# A helical minibinder against the nucleoid-associated protein D6795_07090

The target was nucleoid-associated protein D6795_07090 from a Deltaproteobacteria bacterium: MKFNLGSIMKMKEEMERMQAQLAEKTVSGNAGGGMVTAVVNGRQQLLSIEIAPEVWEDLRQEGDVAMLQDLVTAAVNDALARAQEMLKEEMSKFAGGFDLSSLTGLFG

The starting design was an 84-residue minibinder: SLSPAEEEARAKREFDKTVDAAVAAAGKEVEKELEDEEDEEKVEEKKKEVGKEVRKETKSMALSFDGAMGYELVTENLKKLMAQ

This is the structural model for those sequences.
């Protein structure tokens, strides 16, 4: 196969397509047995945080903002870790778009 | 174990090496396409233009992801593209 600037531009188009697909995929992470849930997409953008009413009631009574902050942090980190796993899976499938040879060694 | 910043730096070094190889490979293709051209300055200018675009586009692709990921993805795909 001829390697040239056109080959690079085709690779760029395939990467842009993969990025668009990743932006549409979501995963969620949790902390405190579901007290806080964070949702991120495949581009690792945080989309939402949901805090269970039980956490809100505890905060009103005790005022422990630090515990809430820790739960939110943990939920977001869990969501981001899962998004990385999803990205690894999608990258392993990427080979089909532009050079059609075998799968790459991107796993590791 | 490596920190995220150290992983990114390692990935960028391999990326830079791979881009250098890609620029060289693209330059050889220019020489082949212009093998009948007698004006050596014209051939060298074309190689320079192509190399500049290869570096620009590969950098753009690598930076479209955060951290090491873009560098690794572009590196692996460039290597496969050049090996064919």
């Amino acid at each position: 196969m001829k390697f040239n600037l056109g080959s690079i531009m085709k690779m760029k188009e395939e990467m842009e397509r993969m990025q668009a697909q990743l932006a549409e995929k979501t995963v969620s992470g949790n902390a405190g047995g579901g007290m806080v849930t964070a949702v991120v997409n495949g581009r690792q953008q945080l989309l939402s945080i949901e805090i269970a009413p039980e956490v809100w009631e505890d905060l009103r009574q005790e005022g422990d903002v630090a515990m809430l902050q820790d739960l939110v942090t943990a939920a977001v980190n869990d969501a981001l870790a899962r998004a990385q796993e999803m990205l690894k899976e999608e990258m392993s499938k990427f080979a089909g778009g532009f050079d059609l040879s075998s799968l790459t060694g991107l796993f590791g | 174990s490596l920190s995220p910043a150290e992983e990114e730096a390692r990935a960028k070094r391999e990326f830079d090496k791979t881009v250098d190889a890609a620029v060289a490979a693209a330059g050889k293709e220019v020489e082949k396409e212009l093998e009948d051209e007698e004006d050596e300055e014209k051939v060298e200018e074309k190689k320079k233009e192509v190399g500049k675009e290869v570096r620009k586009e590969t950098k753009s692709m690598a930076l479209s992801f955060d951290g090491a990921m873009g560098y690794e993805l572009v590196t692996e795909n460039l290597k496969k593209l050049m090996a064919q």

The site was largely helical and rich in methionine. The binder's first helix covered target F3, its second lay along target L5, I8, M9 and K12, and its third met target M11, M15, L87 and M91. All structures and binding effects described here were computed, and none was measured.

Each design was compared with the current lead, initially the starting design. Changes always refer to binder residues.

## A26V+E57W

With A26V+E57W, the predicted association of binder and target seemed to deteriorate. In helix 1, V26 kept alanine's contact with target F3 and added N4. In helix 2, E57 had touched target M9 and formed a salt bridge with K12, whereas W57 spread across L5, I8, M9 and K12 without that charge pairing. Broader contact brought no advantage, though neither change could be blamed individually.

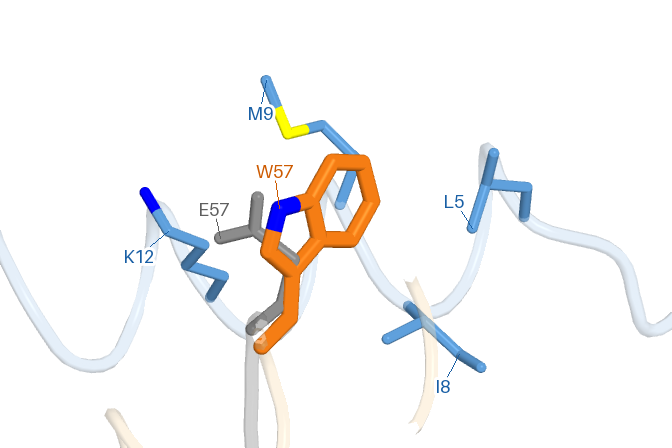
E57W beside target L5, I8, M9 and K12, with the old side chain gray, the new one orange and target residues blue. Only one of the repeated predictions is pictured each time, with dashes for its possible hydrogen bonds; the description keeps to bonds found in a majority of the models.

## A26S+M61E

A26S+M61E appeared detrimental to predicted binding. S26 still rested on target F3. In helix 2, M61 had lain against target M11, K12 and M15, but E61 lost M11 and sat near the like charge of target E16. Replacing a flexible, oily side chain with a carboxylate was the likelier cause.

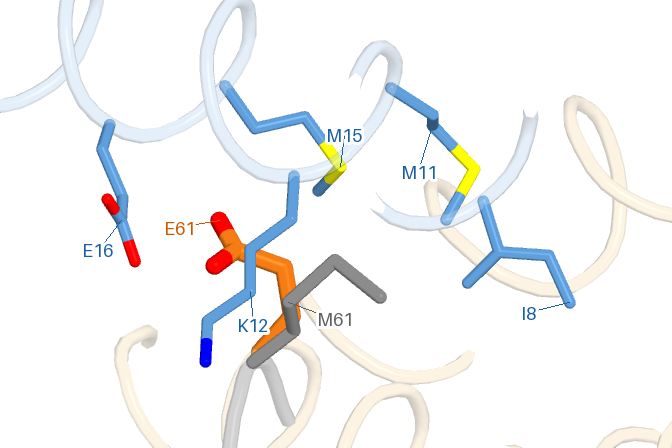
M61E among target I8, M11, K12, M15 and E16.

## E53D+E57A

Under E53D+E57A, predicted binding held roughly steady versus the current lead, which stayed in place. The shorter D53 in helix 2 still reached target L5, while A57 gave up the salt bridge and only grazed target I8, M9 and K12. The ion pair thus seemed dispensable, as exposed ones often are when water competes for both partners.

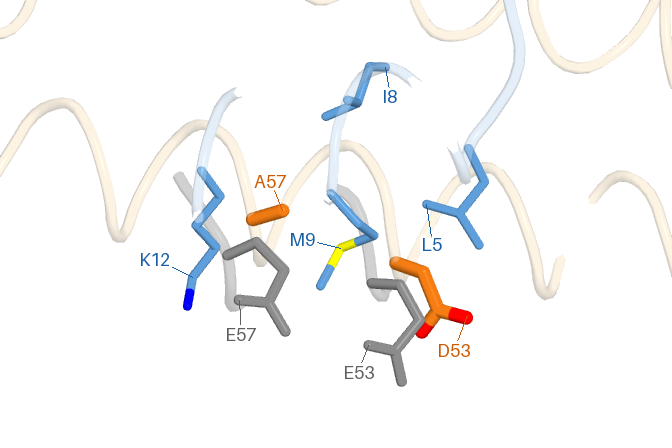
E53D and E57A near target L5, I8, M9 and K12.

## E76K+L81I

With E76K+L81I, the modelled association seemed to hold. Both positions lay in helix 3. E76 had no consistent partner, and K76 merely brushed target D99. L81 had touched target M1, F3 and S7, while I81 touched F3 and M11, apparently exchanging one hydrophobic fit for a comparable one.

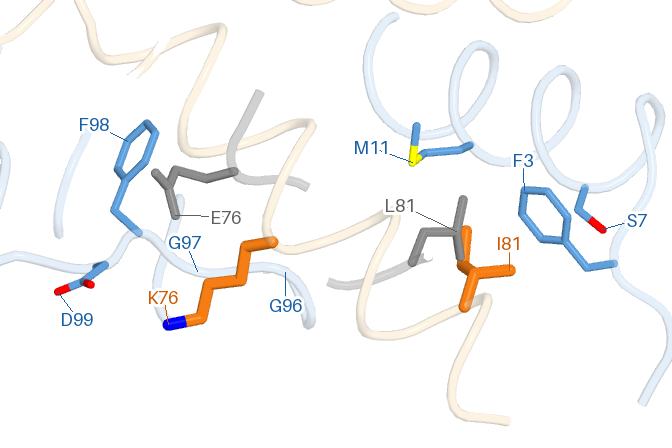
E76K and L81I with target F3, S7, M11 and G96 through D99.

## E57Y+V74E

E57Y+V74E appeared severely detrimental to predicted binding. No reliable bound arrangement emerged, so the new contacts could not be read. Position 57 had already tolerated losing its salt bridge, although a bulky ring might have posed its own problem. The stronger suspect was V74E in helix 3, which put a charge where valine had rested against target M15.

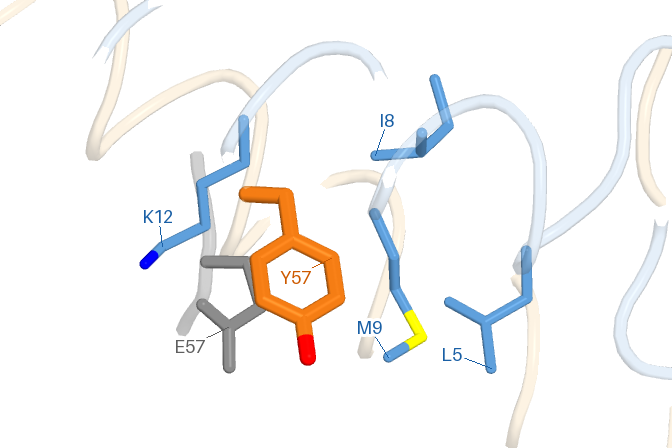
E57Y with target L5, I8, M9 and K12.

## A21E+A25K

After A21E+A25K, computed binding stayed about level with the current lead. In helix 1, position 21 had no lasting target contact as either residue, and K25 touched target F3 as alanine had. Lysine can lay its hydrocarbon stem against a ring while keeping its charge in water, which may explain the tolerance.

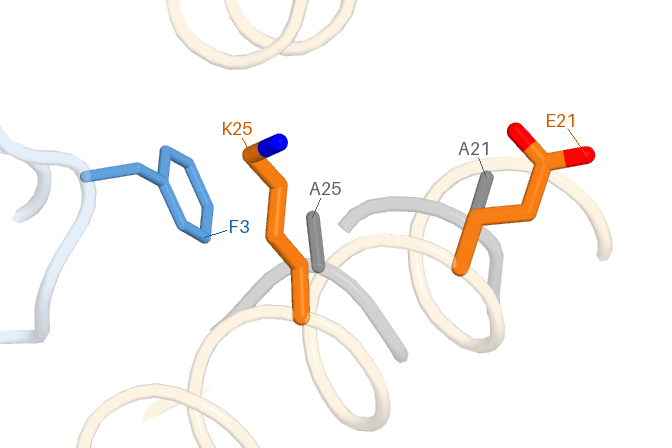
A21E and A25K, shown with target F3.

## S64E+L81Y

With S64E+L81Y, the predicted association seemed essentially unchanged. S64, at the end of helix 2, had hydrogen-bonded to target Q19, whereas E64 only skimmed Q19 and R43. Y81 lost target M1, kept F3 and S7, added K10 and M11, and hydrogen-bonded to E14. A loss and a gain may have cancelled, or both may have mattered little.

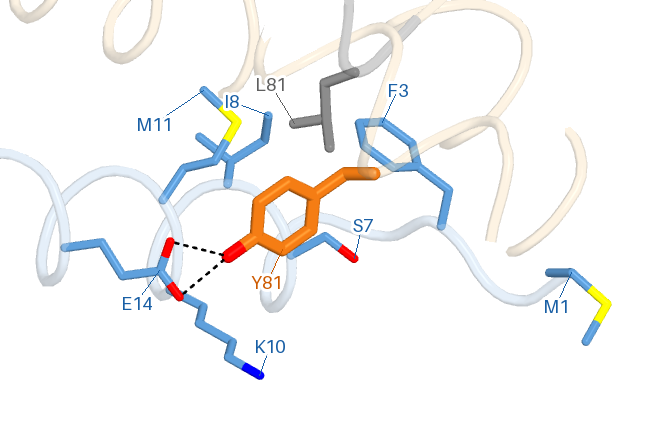
L81Y amid target M1, F3, S7, I8, K10, M11 and E14.

## E57P+M69F

E57P+M69F appeared harmful to modelled binding. P57 lost glutamate's contacts with target M9 and K12. In helix 3, M69 had touched target L87 and M91, but F69 kept only L87, and the binder shifted on the target. Proline lacks the backbone NH that a helix needs, so distortion of helix 2 was plausible, as was a poor fit of the rigid ring.

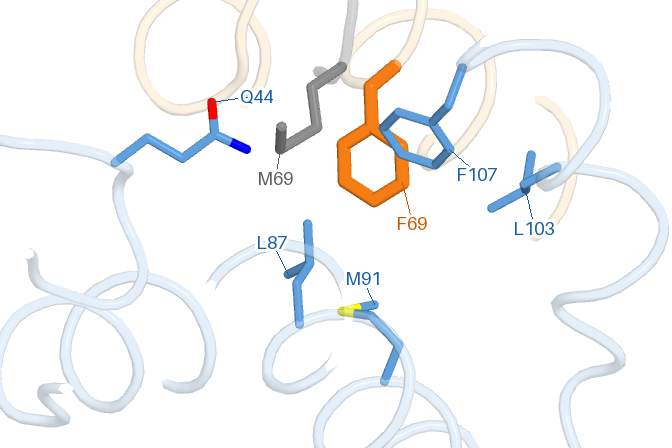
M69F with nearby target residues, including Q44, L87 and M91.

## V74K+L81F

Under V74K+L81F, predicted binding fell far below that of the current lead, and the complex could not be modelled with confidence. Position 81 had accepted isoleucine and tyrosine, making phenylalanine an unlikely culprit. Position 74, by contrast, had now carried each sign of charge in a severe loss, suggesting that its place against target M15 called for a nonpolar residue.

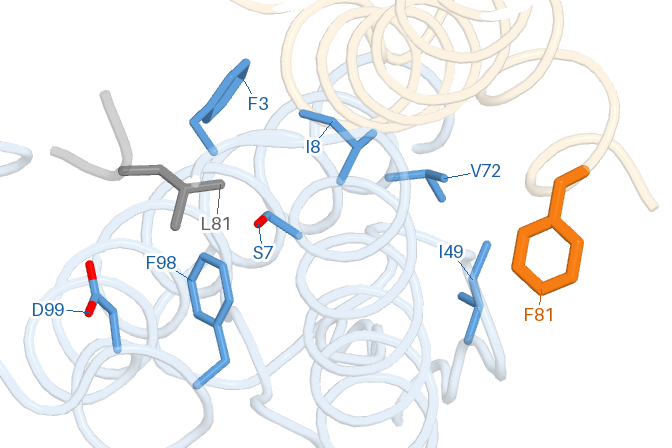
L81F laid onto the current lead's pose, with target residues including F3, S7, I8 and F98.

## A21R+N77A

With A21R+N77A, the computed association seemed to hold. R21, like alanine, found no regular partner. In helix 3, N77 had touched target M11 and F98, and A77 retained only M11. The asparagine amide apparently contributed little on this greasy surface.

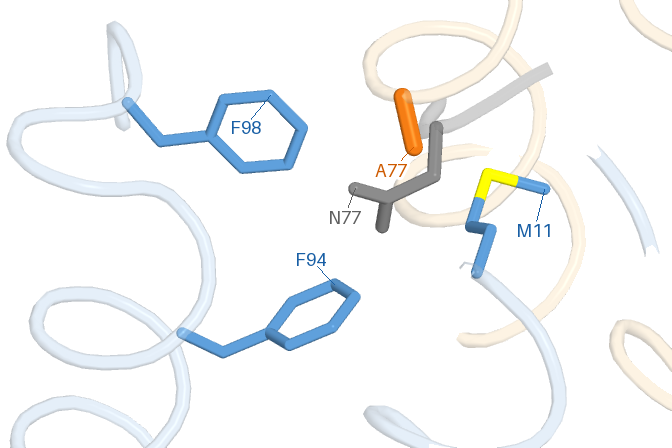
N77A facing target M11, F94 and F98.

## A22R+M61E

A22R+M61E appeared strongly detrimental to predicted binding, leaving no dependable model of the complex. A22 in helix 1 had sat against target F3, and M61 against M11, K12 and M15. Since the earlier design containing M61E had suffered less, the long, charged R22 probably added a penalty, perhaps by crowding F3.

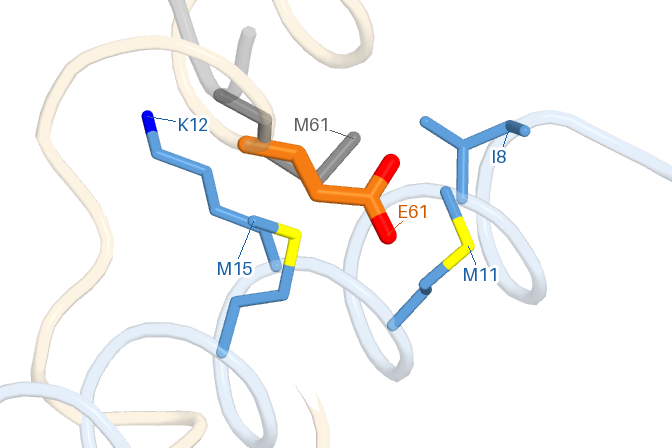
M61E laid onto the current lead's pose, beside target I8, M11, K12 and M15.

## K17A+A21E

After K17A+A21E, predicted binding remained about even with the current lead. Neither helix 1 position engaged the target consistently, before or after. Making this region more negative evidently mattered little, and the starting design remained the lead.

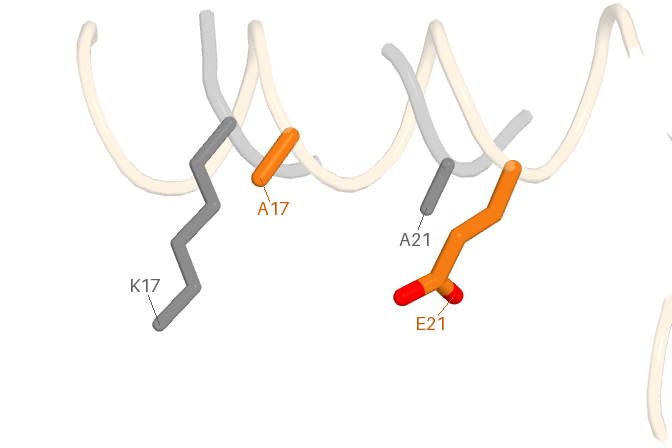
K17A and A21E, with no target residue close enough to be drawn.

## M69Q+N77M

With M69Q+N77M, the predicted association seemed to improve, and this design became the current lead. Q69 gave up target L87 but kept M91 and hydrogen-bonded to Q84, suiting a spot where polar and nonpolar surfaces met. M77 kept target M11 and exchanged F98 for F94 and A95. Binder L73 also reached target F94, and binder L78 reached I8. Either the new hydrogen bond or the oilier side chain at 77 could have supplied the gain.

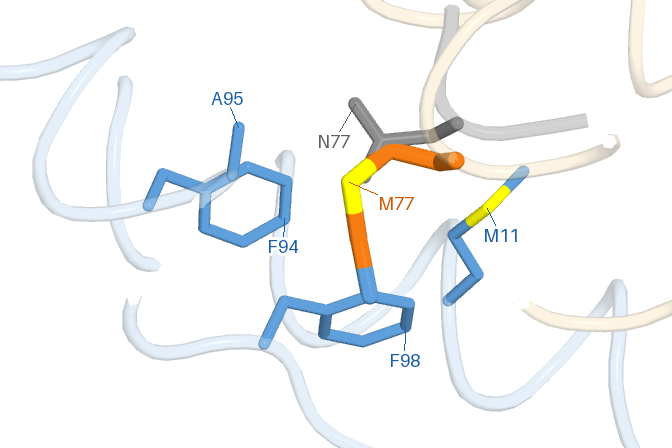
N77M against target M11, F94, A95 and F98.

## E33R+L78E

E33R+L78E appeared unfavorable to predicted binding. In helix 1, R33 lost glutamate's salt bridge with target K2 and scarcely reached N4, and the bridge from binder E29 to K2 also disappeared. In helix 3, L78 had nestled against target I8 and M11, whereas E78 only grazed these and F3. Lost charge pairing and a carboxylate in a hydrophobic patch were both credible causes.

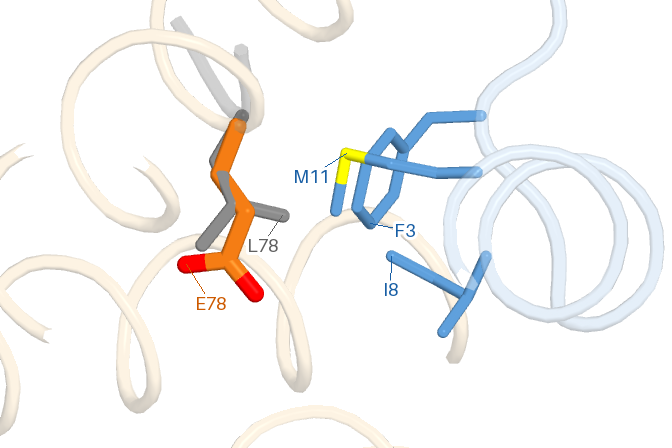
L78E near target F3, I8 and M11.

## A25K+M77N

Under A25K+M77N, modelled binding deteriorated versus the current lead. K25 again preserved the contact with target F3, while the restored N77 touched M11 and F94 but lost A95. Because A25K had been tolerated earlier, the result suggested that methionine served better than asparagine at 77 in this background.

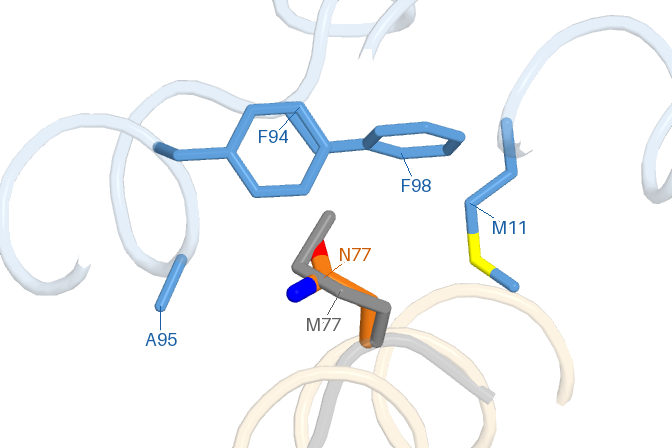
M77N beside target M11, F94, A95 and F98.

## L73F+M77S

With L73F+M77S, the computed association seemed to improve, and both changes passed into the current lead, joining Q69. In helix 3, F73 retained leucine's contacts with target M15, M91 and F94 and added M18. Aromatic rings pair well with methionine's polarizable sulfur, so phenylalanine plausibly filled this pocket better. S77 kept target M11 and F94 but lost A95, and may have left room for the ring. The two contributions were not separated.

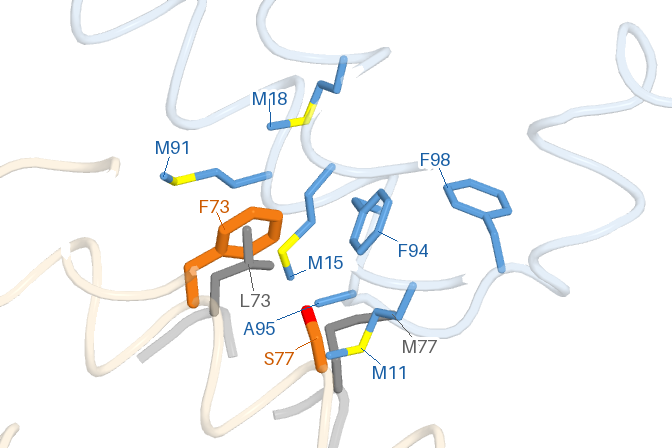
L73F and M77S with target M11, M15, M18, M91, F94, A95 and F98.

## E53Q+S77M

E53Q+S77M appeared inconsequential for predicted binding and was not carried forward. Q53 touched target L5 as glutamate had, so its charge seemed unimportant. M77 extended serine's contacts to target M15, A95 and F98 without evident benefit. This hinted that F73 had driven the preceding gain, and that with the ring present the size of residue 77 mattered little.

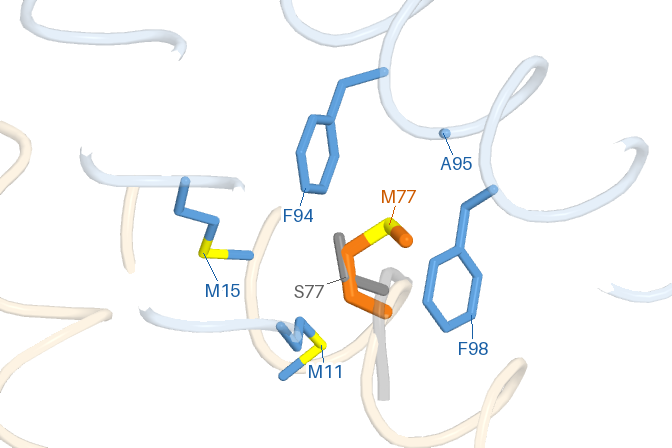
S77M among target M11, M15, F94, A95 and F98.

## S60E+S77M

After S60E+S77M, predicted binding held about steady versus the current lead, which was retained. In helix 2, E60 turned a glancing contact with target K12 into a salt bridge, and M77 again spread over the hydrophobic patch. However, binder S64 lost its backbone hydrogen bond to target R43, binder K80 lost its bond to the backbone of target A95, and binder L81 left target M11. These losses may have offset any gain.

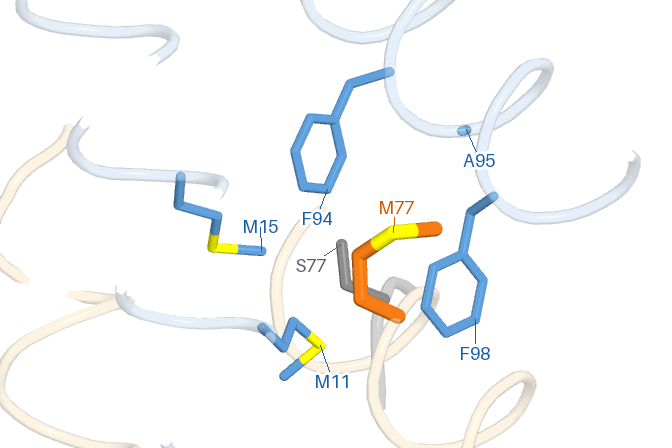
S77M in the S60E+S77M design, with target M11, M15, F94, A95 and F98.

## The final design and the target's preferences

The best design overall carried M69Q+L73F+N77S relative to the start: SLSPAEEEARAKREFDKTVDAAVAAAGKEVEKELEDEEDEEKVEEKKKEVGKEVRKETKSMALSFDGAQGYEFVTESLKKLMAQ

Its predicted binding was far better than that of the starting design, and its interface was modelled with confidence.

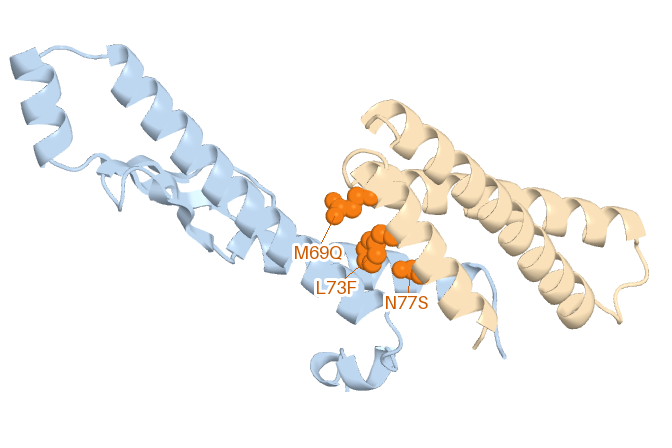
The final complex, with the target pale blue, the binder pale orange and the changed side chains as orange spheres.

The predictions favored a hydrophobic center around target M11, M15, M18, M91 and F94, met by methionine at binder position 61, valine at 74, leucine at 78 and an aromatic ring at 73. Binder F65, in the adjoining loop, also covered this surface but was never varied. Target F3 was enclosed by binder A22, A25, L81 and M82, with 81 accepting isoleucine or tyrosine. At the rim, the preferred design placed Q69 and S64 to hydrogen-bond with target Q84 and Q19. Position 77 took either serine or methionine once F73 was present.

The predictions disfavored charge at binder positions 22, 61, 74 and 78, and proline or large rings at 57, although each was tested alongside another change. Positions 17, 21, 53 and 76 tolerated the changes tried, and neither removing nor adding a salt bridge to target K12 made an evident difference. On balance, the models favored a close nonpolar fit to the target's methionines, with charges kept at the edges.